The binder covers two neighboring patches of its target. One is helical and mixes greasy side chains with polar ones; the other is built largely from strands and is rich in aromatic and other hydrophobic side chains, with charged groups close by. The target is the L-amino acid N-acyltransferase YncA from *Bacillus*, possibly only one domain of it. Enzymes of this kind transfer an acyl group onto an amine.

Target sequence: MEIRVAQANDIDAIASVHIQSWRETYKGIVLDEVLDGLNMPQKIAQWTHILKQQEEHGNGQILVASIDGKIVGFAHFSKERTGHYDIDGELTTIYILKEYHRTGIGTALFRQGLDYLQSHSFKSMLVWVLADNPFKLFYESFQPVEADRQKFNIGTKVHEEIAYAWRDLSKLIERVG

Starting binder sequence: MDDDDDDFYLLSAYELEYGDDIWYFFFVKDKRGREYLFQLVYDKETGEFTFSIYSYFDYLDFV

Structure prediction before any mutation:
């Protein structure tokens, strides 16, 4: 298993993992029509744009996890997007193909992203997670605080998302190990 | 130069040919700093365009 910074030729694989992982994670939670509407052109454009922000403005880092030359997971860490929470960093996205869950890949991506934030003088981090996402337990195992909770629509269905936060990034890094 | 009260500043633009369609994406920022994706899809067989606007956060709220 290799964890590394994403490059332009990784974008198609990142987009594919994103779509597949969403369908795997949110089946039975998010409306089927939303999941069926996920498309490669849009995800490619999004990750291309995000990579450009990383390269041109030094904002954020996309990490990929590779096994035998296949990208099986990715994560993105950046400045906190809103400025509303007195929290300077954010884990915006982390997804791993379901068949590679519980292999330590998620922890490895998480740790390397935290190292990126620390090396760039970030002191804190938050992550937004859907309240019905069972993988929120991963974050909870590192003893976050709940910084906010919001309702919003995905398609026509109302969902709730939770902002988990760590106000002392160094202590989070120690917990992750 | 601004042209209207609904000014958007272009951050990046991408064009992708995918199947029988041409996809155009415009990542934009309004004057308050909120980011959006303007998406235009041209169906080469019918000659029709479909335009959609997405809040950028709609894609990154689900970790």
């Amino acid at each position: 298993m290799e964890i590394r910074v994403a490059q332009a030729n990784d974008i198609d694989a990142i987009a594919s993992v994103h779509i597949q992982s969403w369908r795997e994670t949110y089946k039975g939670i998010v409306l089927d029509e939303v999941l069926d509407g996920l498309n490669m052109p849009q995800k490619i454009a999004q990750w291309t744009h995000i990579l450009k922000q990383q390269e041109e403005h030094g904002n954020g880092q996309i990490l990929v996890a590779s096994i035998d030359g296949k990208i099986v997971g990715f994560a993105h860490f950046s400045k906190e997007r809103t400025g509303h929470y007195d929290i300077d960093g954010e884990l915006t996205t982390i997804y791993i193909l379901k068949e590679y869950h519980r292999t330590g890949i998620g922890t490895a991506l998480f740790r390397q992203g935290l190292d990126y934030l620390q090396s760039h003088s970030f002191k804190s981090m938050l992550v937004w997670v859907l309240a019905d996402n069972p993988f929120k337990l991963f974050y909870e195992s590192f003893q976050p605080v709940e910084a906010d909770r919001q309702k919003f629509n995905i398609g026509t269905k109302v969902h709730e998302e939770i902002a988990y936060a760590w106000r002392d990034l160094s202590k989070l890094i120690e917990r992750v190990g | 130069m601004d042209d209207d009260d609904d000014d958007f500043y272009l951050l990046s633009a991408y064009e992708l040919e995918y199947g029988d369609d041409i996809w155009y994406f415009f990542f934009v920022k309004d004057k308050r700093g909120r980011e959006y994706l303007f998406q235009l899809v041209y169906d080469k067989e019918t000659g029709e365009f479909t335009f959609s606007i997405y809040s950028y956060f709609d894609y990154l709220d689900f970790v």

On the target, the helical patch includes M40, P41, Q42, I44, A45, Q46, T48 and H49. The second patch includes Y26, Y95, L130 and F152, with R81 and E161 near its edge. The starting binder met the first patch mainly with three strands: L11, S12, Y14, L16 and Y18 on strand 1, W23, F25 and F27 on strand 2, and L37 and Q39 on strand 3. Its C-terminal loop, F57 to V63, reached the second.

The structures here are computed, and every effect on binding comes from a prediction model, not a laboratory test. Each trial below is compared with the working design, meaning the best predicted binder up to that point.

## Trial 1: L16S, Q39N, Y59S, L60H

A change was made to the binder at four positions: L16S on strand 1, Q39N on strand 3, and Y59S and L60H in the C-terminal loop. The predicted outcome for binding was a large decline, so the starting binder remained the working design. L16 had packed against the target's P41 and I44, and S16 held neither. Q39 had hydrogen-bonded to Q42, a bond N39 did not keep. S59 moved from Q46 to W128, while H60 picked up W128 and F152 as the whole pose shifted. A likely reason is that small, polar serine cannot replace leucine's greasy contact, though four edits came together and none can be singled out.

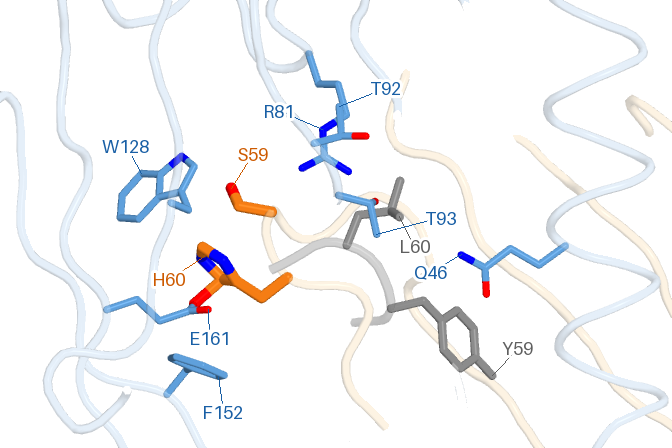
Close-up of Y59S and L60H, with the old side chains in gray, the new ones in orange and target residues, including Q46, W128 and F152, in blue. Each close-up shows one of several predicted models, with close polar atoms joined by dashes; the discussion ignores those that don't recur across predictions.

## Trial 2: F57D, F62L

What was modeled here was a pair of loop edits, F57D and F62L, and it appeared to leave predicted binding about the same. Neither edit was kept. F57 had packed on the target's R81, while D57 made no lasting contact. F62 had packed on L130 and F152, with its backbone hydrogen-bonded to Y26 and Y95; L62 only grazed W22, Y95 and W128. The contacts do not explain why losing so much cost so little.

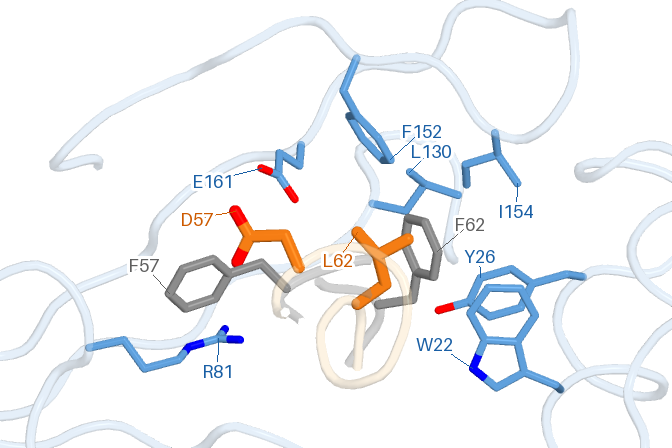
Close-up of F57D and F62L, with target residues including R81, L130 and F152.

## Trial 3: F27Q, Q39Y

The outcome of F27Q on strand 2 with Q39Y on strand 3 was a large predicted loss of binding, and the working design stayed as it was. F27 had packed on the target's A45, Q46 and H49, and Q39 had hydrogen-bonded to Q42. The model did not settle on a reliable placement for the edited binder, so its new contacts cannot be read. Swapping an aromatic ring for a polar amide at position 27 may have weakened the hydrophobic contact there, but Q39Y changed at the same time.

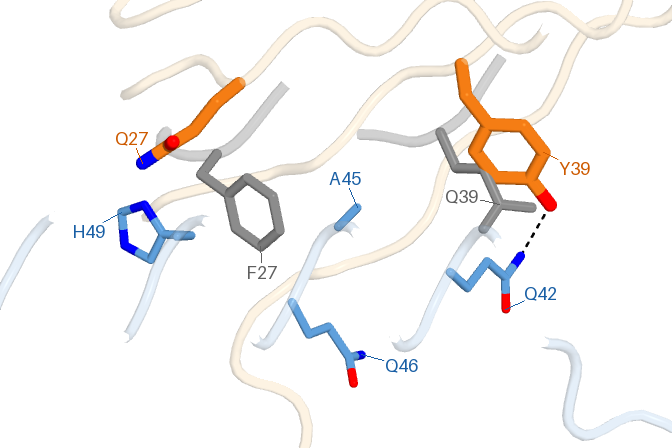
Close-up of F27Q and Q39Y, with target residues Q42, A45, Q46 and H49.

## Trial 4: Y18I, L60A

The variant with Y18I on strand 1 and L60A in the loop was annotated as affinity-lowering by prediction, and it was set aside. Y18 had packed on both M40 and P41 of the target; I18 kept only P41. L60 had lightly touched R81, T92 and T93, and A60 held none of them steadily. The pose also shifted. Isoleucine lacks tyrosine's large ring, which may be why M40 was lost.

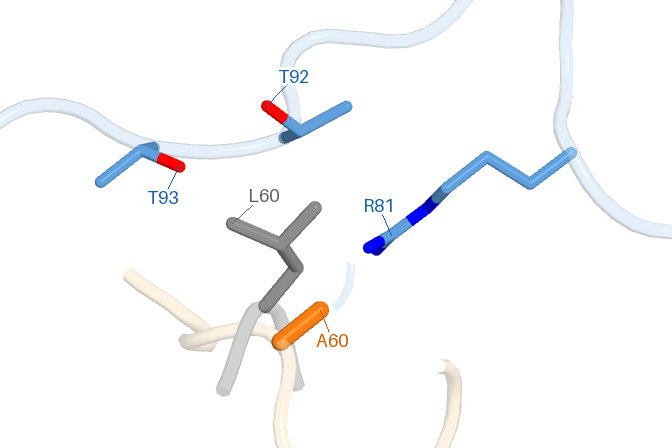
Close-up of L60A, with target residues R81, T92 and T93.

## Trial 5: Y14V, D61R

All told, the variant with Y14V on strand 1 and D61R in the loop was predicted to bind the target more strongly. Both edits were carried forward. V14 packed on the target's A45 and T48, where Y14 had used T48 and H49. D61 had sat near E161, which carries the same negative charge; R61 formed a salt bridge with E161 and packed on F152. Elsewhere, the backbone of A13 gained a hydrogen bond to K52, and Y56 gained one to R81. Replacing repulsion with attraction at E161 is a plausible contributor, but the trial does not separate it from Y14V.

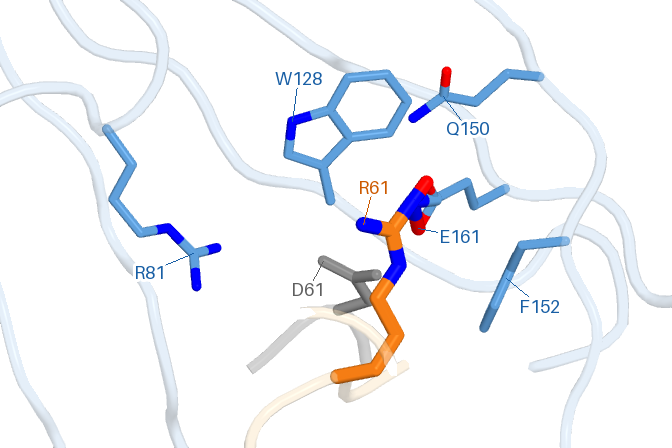
Close-up of D61R, with target residues including F152 and E161.

## Trial 6: L11M, F25Y, F27Q, L37V

The combined change of L11M on strand 1, F25Y and F27Q on strand 2, and L37V on strand 3 seemed to hurt predicted binding badly. None of it was kept. In the working design, L11 packed on the target's H49, F25 on P41, Q42 and A45, F27 on A45, Q46 and H49, and L37 on Q42. The edited complex had no dependable predicted placement, so what replaced these contacts is unknown. As in trial 3, a polar glutamine had taken the place of F27's ring, which may have mattered, but three other edits came with it.

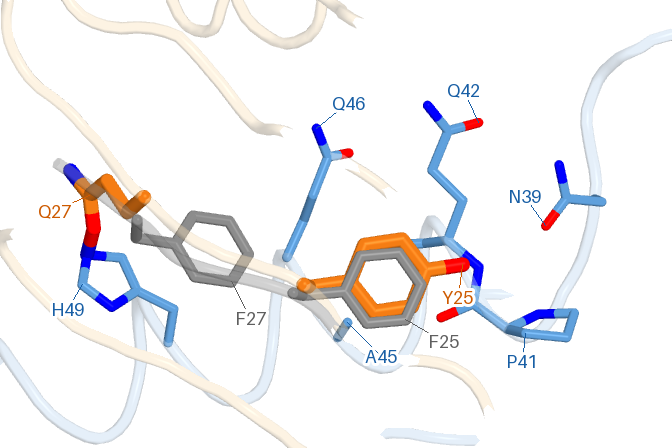
Close-up of F25Y and F27Q, with target residues including P41, Q42, A45, Q46 and H49.

## Trial 7: V14I, R61M

A change was made to the two positions edited in trial 5: V14I and R61M. The predicted outcome for binding was essentially no change, and V14 and R61 stayed. I14 kept A45 and T48 on the target and added H49. M61 gave up the salt bridge with E161 but packed on W22, F152 and I154. The A13 backbone bond to K52 disappeared. Greasy contact from methionine may have made up for the lost charge pairing.

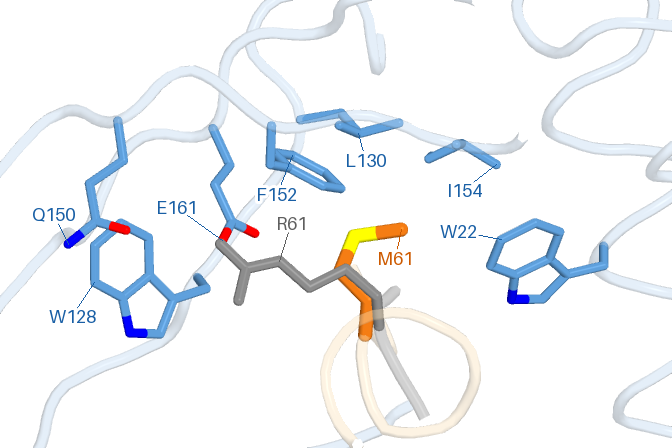
Close-up of R61M, with target residues including W22, F152, I154 and E161.

## Trial 8: L16Y, F62Y

What was modeled next was L16Y on strand 1 with F62Y in the loop, and it appeared to impair predicted binding severely. The edits were dropped. Y16 still packed on the target's P41 and I44, just as L16 had. F62, which by now packed on T92 and T93, became a Y62 that only brushed those residues, Y95, W128 and E161. The A13 backbone bond to K52 was also lost. These modest differences do not account for so large a drop.

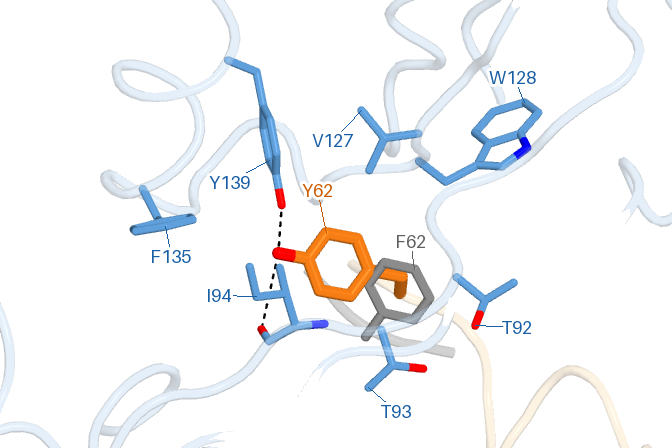
Close-up of F62Y, with target residues including T92, T93 and W128.

## Trial 9: F57Y, R61L

The outcome of two loop edits, F57Y and R61L, was no real change in predicted binding, so the working design kept F57 and R61. F57 had only skimmed the target's Q150 and E161; Y57 packed on F152. L61 lost the salt bridge with E161, but packed on W22 and F152 and made a backbone hydrogen bond to W22. The backbone bond from Y59 to Q46 went missing. Gains and losses may simply have balanced.

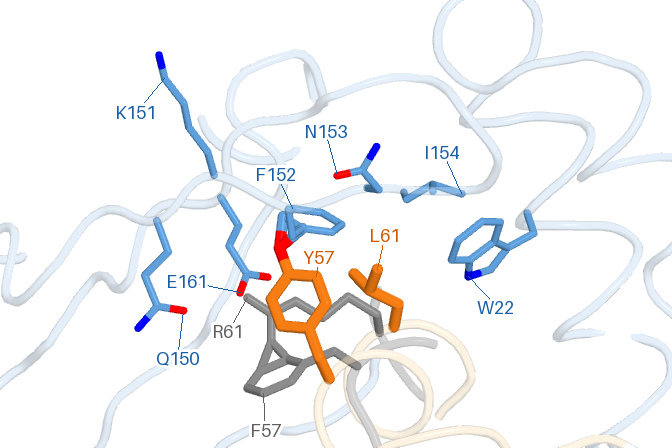
Close-up of F57Y and R61L, with target residues including W22, Q150, F152 and E161.

## Trial 10: D6G, Y9E, F62R, V63F

The variant with D6G near the N-terminus, Y9E on strand 1, and F62R and V63F at the C-terminus was annotated as affinity-preserving by prediction. It was not adopted. Positions 6 and 9 had no steady target contact before or after. R62 left T92 and T93 and lay near R81, a like charge. V63 had packed on Y95, V129 and N133, with backbone hydrogen bonds to Y26 and Y95; F63 only skimmed H18, W22, T92, T93 and Y95. Y56 also lost its bond to R81. The contacts alone would suggest a decline, and they do not explain why none was predicted.

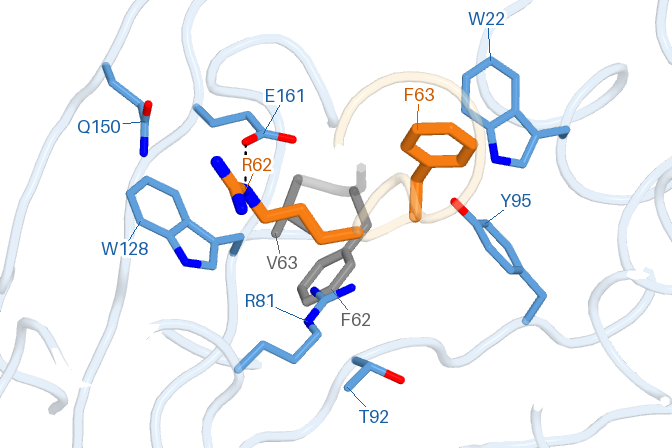
Close-up of F62R and V63F, the old binder laid onto the new pose, with target residues including W22, R81 and Y95.

## Trial 11: R61Y, V63I

All told, the variant with R61Y and V63I, both in the loop, was predicted to bind the target about as well as before, and neither edit was kept. Y61 still packed on the target's F152 but lost the salt bridge with E161. I63 exchanged V63's contacts for packing on H18 and T93 and a backbone hydrogen bond to H18. Aromatic contact with F152 may have helped offset the missing charge pair.

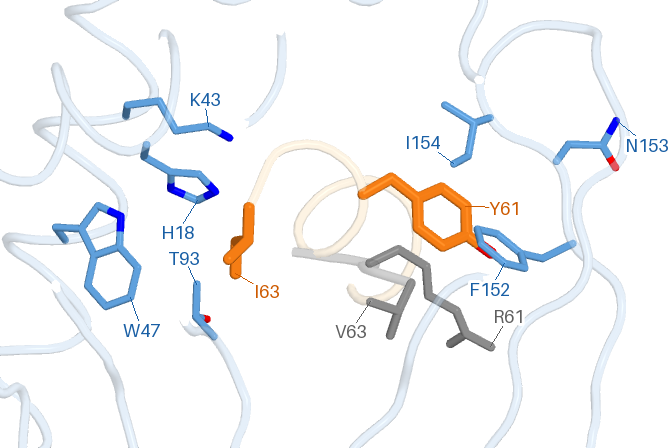
Close-up of R61Y and V63I, the old binder laid onto the new pose, with target residues including H18, T93 and F152.

## Trial 12: F57E, L60F, F62R, V63F

The change at four loop positions, F57E, L60F, F62R and V63F, seemed to help predicted binding, and all four edits joined the working design. E57 made no steady contact. F60 packed on the target's Q46, which L60 had only grazed. R62 packed on F152 and formed a salt bridge with E161. F63 packed on V34 and I154, with backbone hydrogen bonds to H18 and K43. The pose shifted, costing W23 its contact with N39, L37 its contact with Q42 and Y56 its bond to R81, while Y59 gained Q42. F62R and V63F had also appeared in trial 10, where R62 faced a like charge; its opposite-charge partner here may be part of the difference.

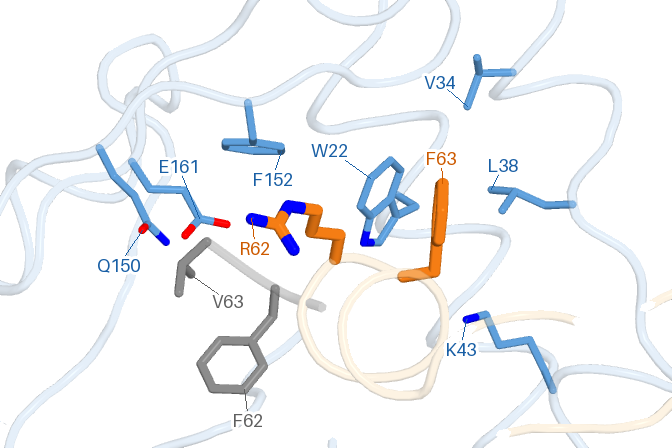
Close-up of F62R and V63F, the old binder laid onto the new pose, with target residues including V34, F152 and E161.

## Trial 13: Y18V, L37Q

A change was made to the binder on two strands: Y18V on strand 1 and L37Q on strand 3. The predicted outcome for binding was a decline, and both edits were discarded. V18 kept the target's P41 but lost M40. Q37 gained a hydrogen bond to Q46, where L37 had no steady contact. F63 gained L130, while Y59 lost Q42 and F60 lost Q46. Valine's smaller surface may explain the loss of M40, as isoleucine's may have in trial 4.

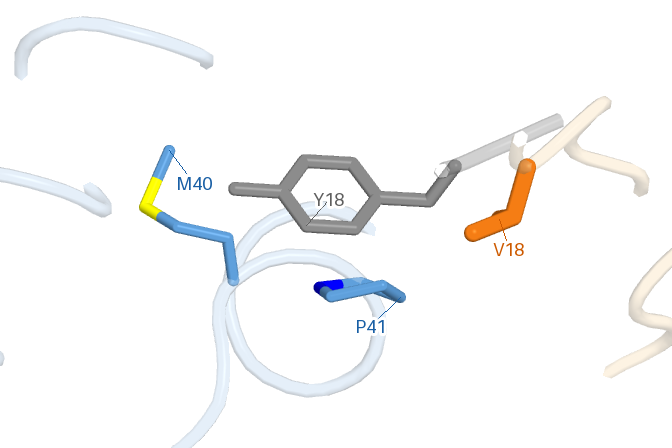
Close-up of Y18V, with target residues M40 and P41.

## Trial 14: D21N, Y59K

What was modeled here was D21N on strand 2 with Y59K in the loop, and it appeared to enhance predicted binding. Both edits were carried forward. Position 21 had no steady target contact before or after. Y59 had packed on the target's Q42, and K59 hydrogen-bonded to it instead. F63 now also packed on Y26, L130 and F152. Lysine's polar end suits a polar glutamine, though the gain may owe as much to the resettled F63.

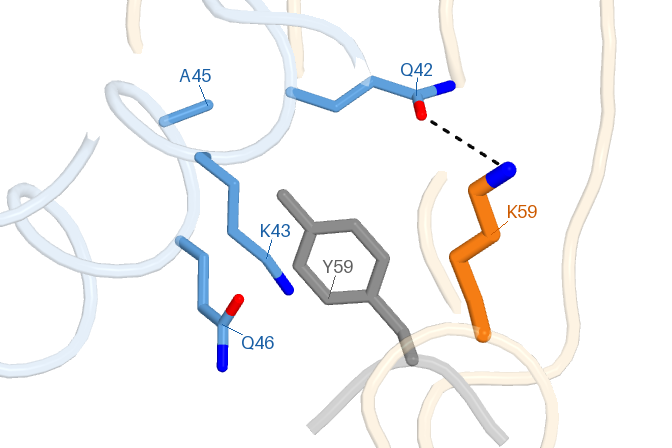
Close-up of Y59K, with target residues including Q42 and Q46.

## Trial 15: F27W, F63D

The outcome of F27W on strand 2 with F63D in the loop was a large predicted loss of binding, and the working design was unchanged. W27 kept all three of F27's target contacts, A45, Q46 and H49. F63 had packed on W22, Y26, L130 and F152, with a backbone hydrogen bond to Y95; D63 only skimmed H18, K43, Q46, T92 and T93. The pose shifted, and L11 lost H49. A charged aspartate is a poor match for a largely aromatic, greasy pocket, which probably contributed.

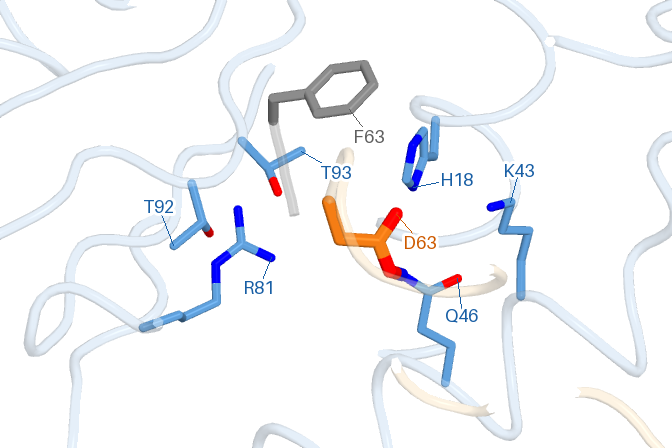
Close-up of F63D, the old binder laid onto the new pose, with target residues including H18, K43, T92 and T93.

## Trial 16: F25V, F63Y

The variant with F25V on strand 2 and F63Y in the loop was annotated as affinity-lowering by prediction, and neither edit was kept. F25 had packed on the target's P41, Q42 and A45; V25 held only A45. Y63 kept W22 but lost its packing on Y26, L130 and F152, and its backbone bonded to H18 instead of Y95. L16 gained A45, and contact with F152 passed from R61 to R62. The reduced hydrophobic contact at both edited positions may explain the decline, without showing which mattered more.

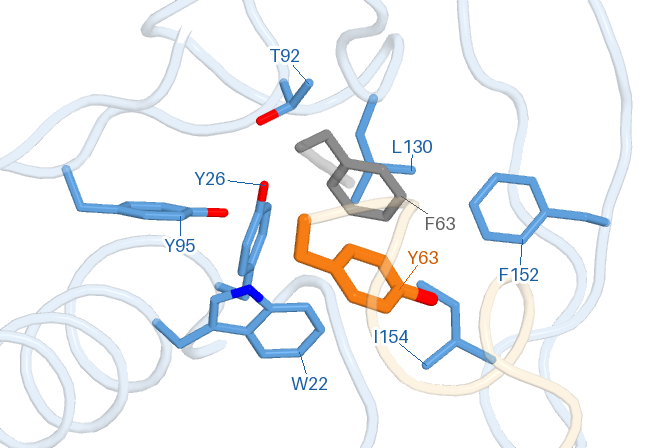
Close-up of F63Y, with target residues including W22, Y26, Y95, L130 and F152.

## The final design

The overall best was the working design set in trial 14. Relative to the start it carries Y14V, D21N, F57E, Y59K, L60F, D61R, F62R and V63F, and it is predicted to bind far more strongly.

Final binder sequence: MDDDDDDFYLLSAVELEYGDNIWYFFFVKDKRGREYLFQLVYDKETGEFTFSIYSYEDKFRRF

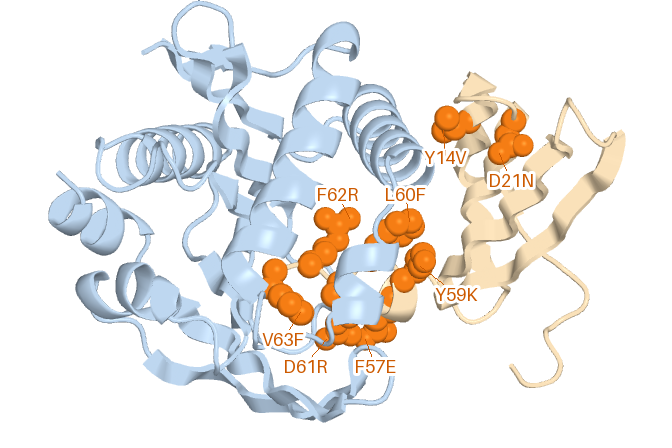
The whole final complex, with the target in pale blue, the binder in pale orange and the side chains that differ from the start shown as orange spheres.

## What this target wants from a binder

The predictions favor a greasy, partly aromatic strand surface over the target's helical patch. L16 sits on P41 and I44, and both replacements, serine and tyrosine, came in sets that fell sharply. Y18 covers M40 and P41, and trimming it to isoleucine or valine accompanied a decline each time. F25 and F27 span P41 to H49. Glutamine at 27 appeared in two sharp declines, so a polar side chain there looks risky, although other edits were always present. Position 14 accepts valine or isoleucine.

Polar partners suit the glutamines: Q39 and K59 both hydrogen-bond to Q42 in the final design. Asparagine and tyrosine at 39 came only in sets that did far worse.

In the second patch, the predictions favor phenylalanine at 63, packed among W22, Y26, L130 and F152. Aspartate and tyrosine there accompanied losses, but phenylalanine itself brought no gain in trial 10, so its surroundings matter. Near E161, a positive charge at 61 is a sensible choice and a negative one is best avoided, yet methionine, leucine and tyrosine did about as well when they could pack on F152. Position 57 is permissive. Because every trial combined edits, these are leanings, not isolated effects.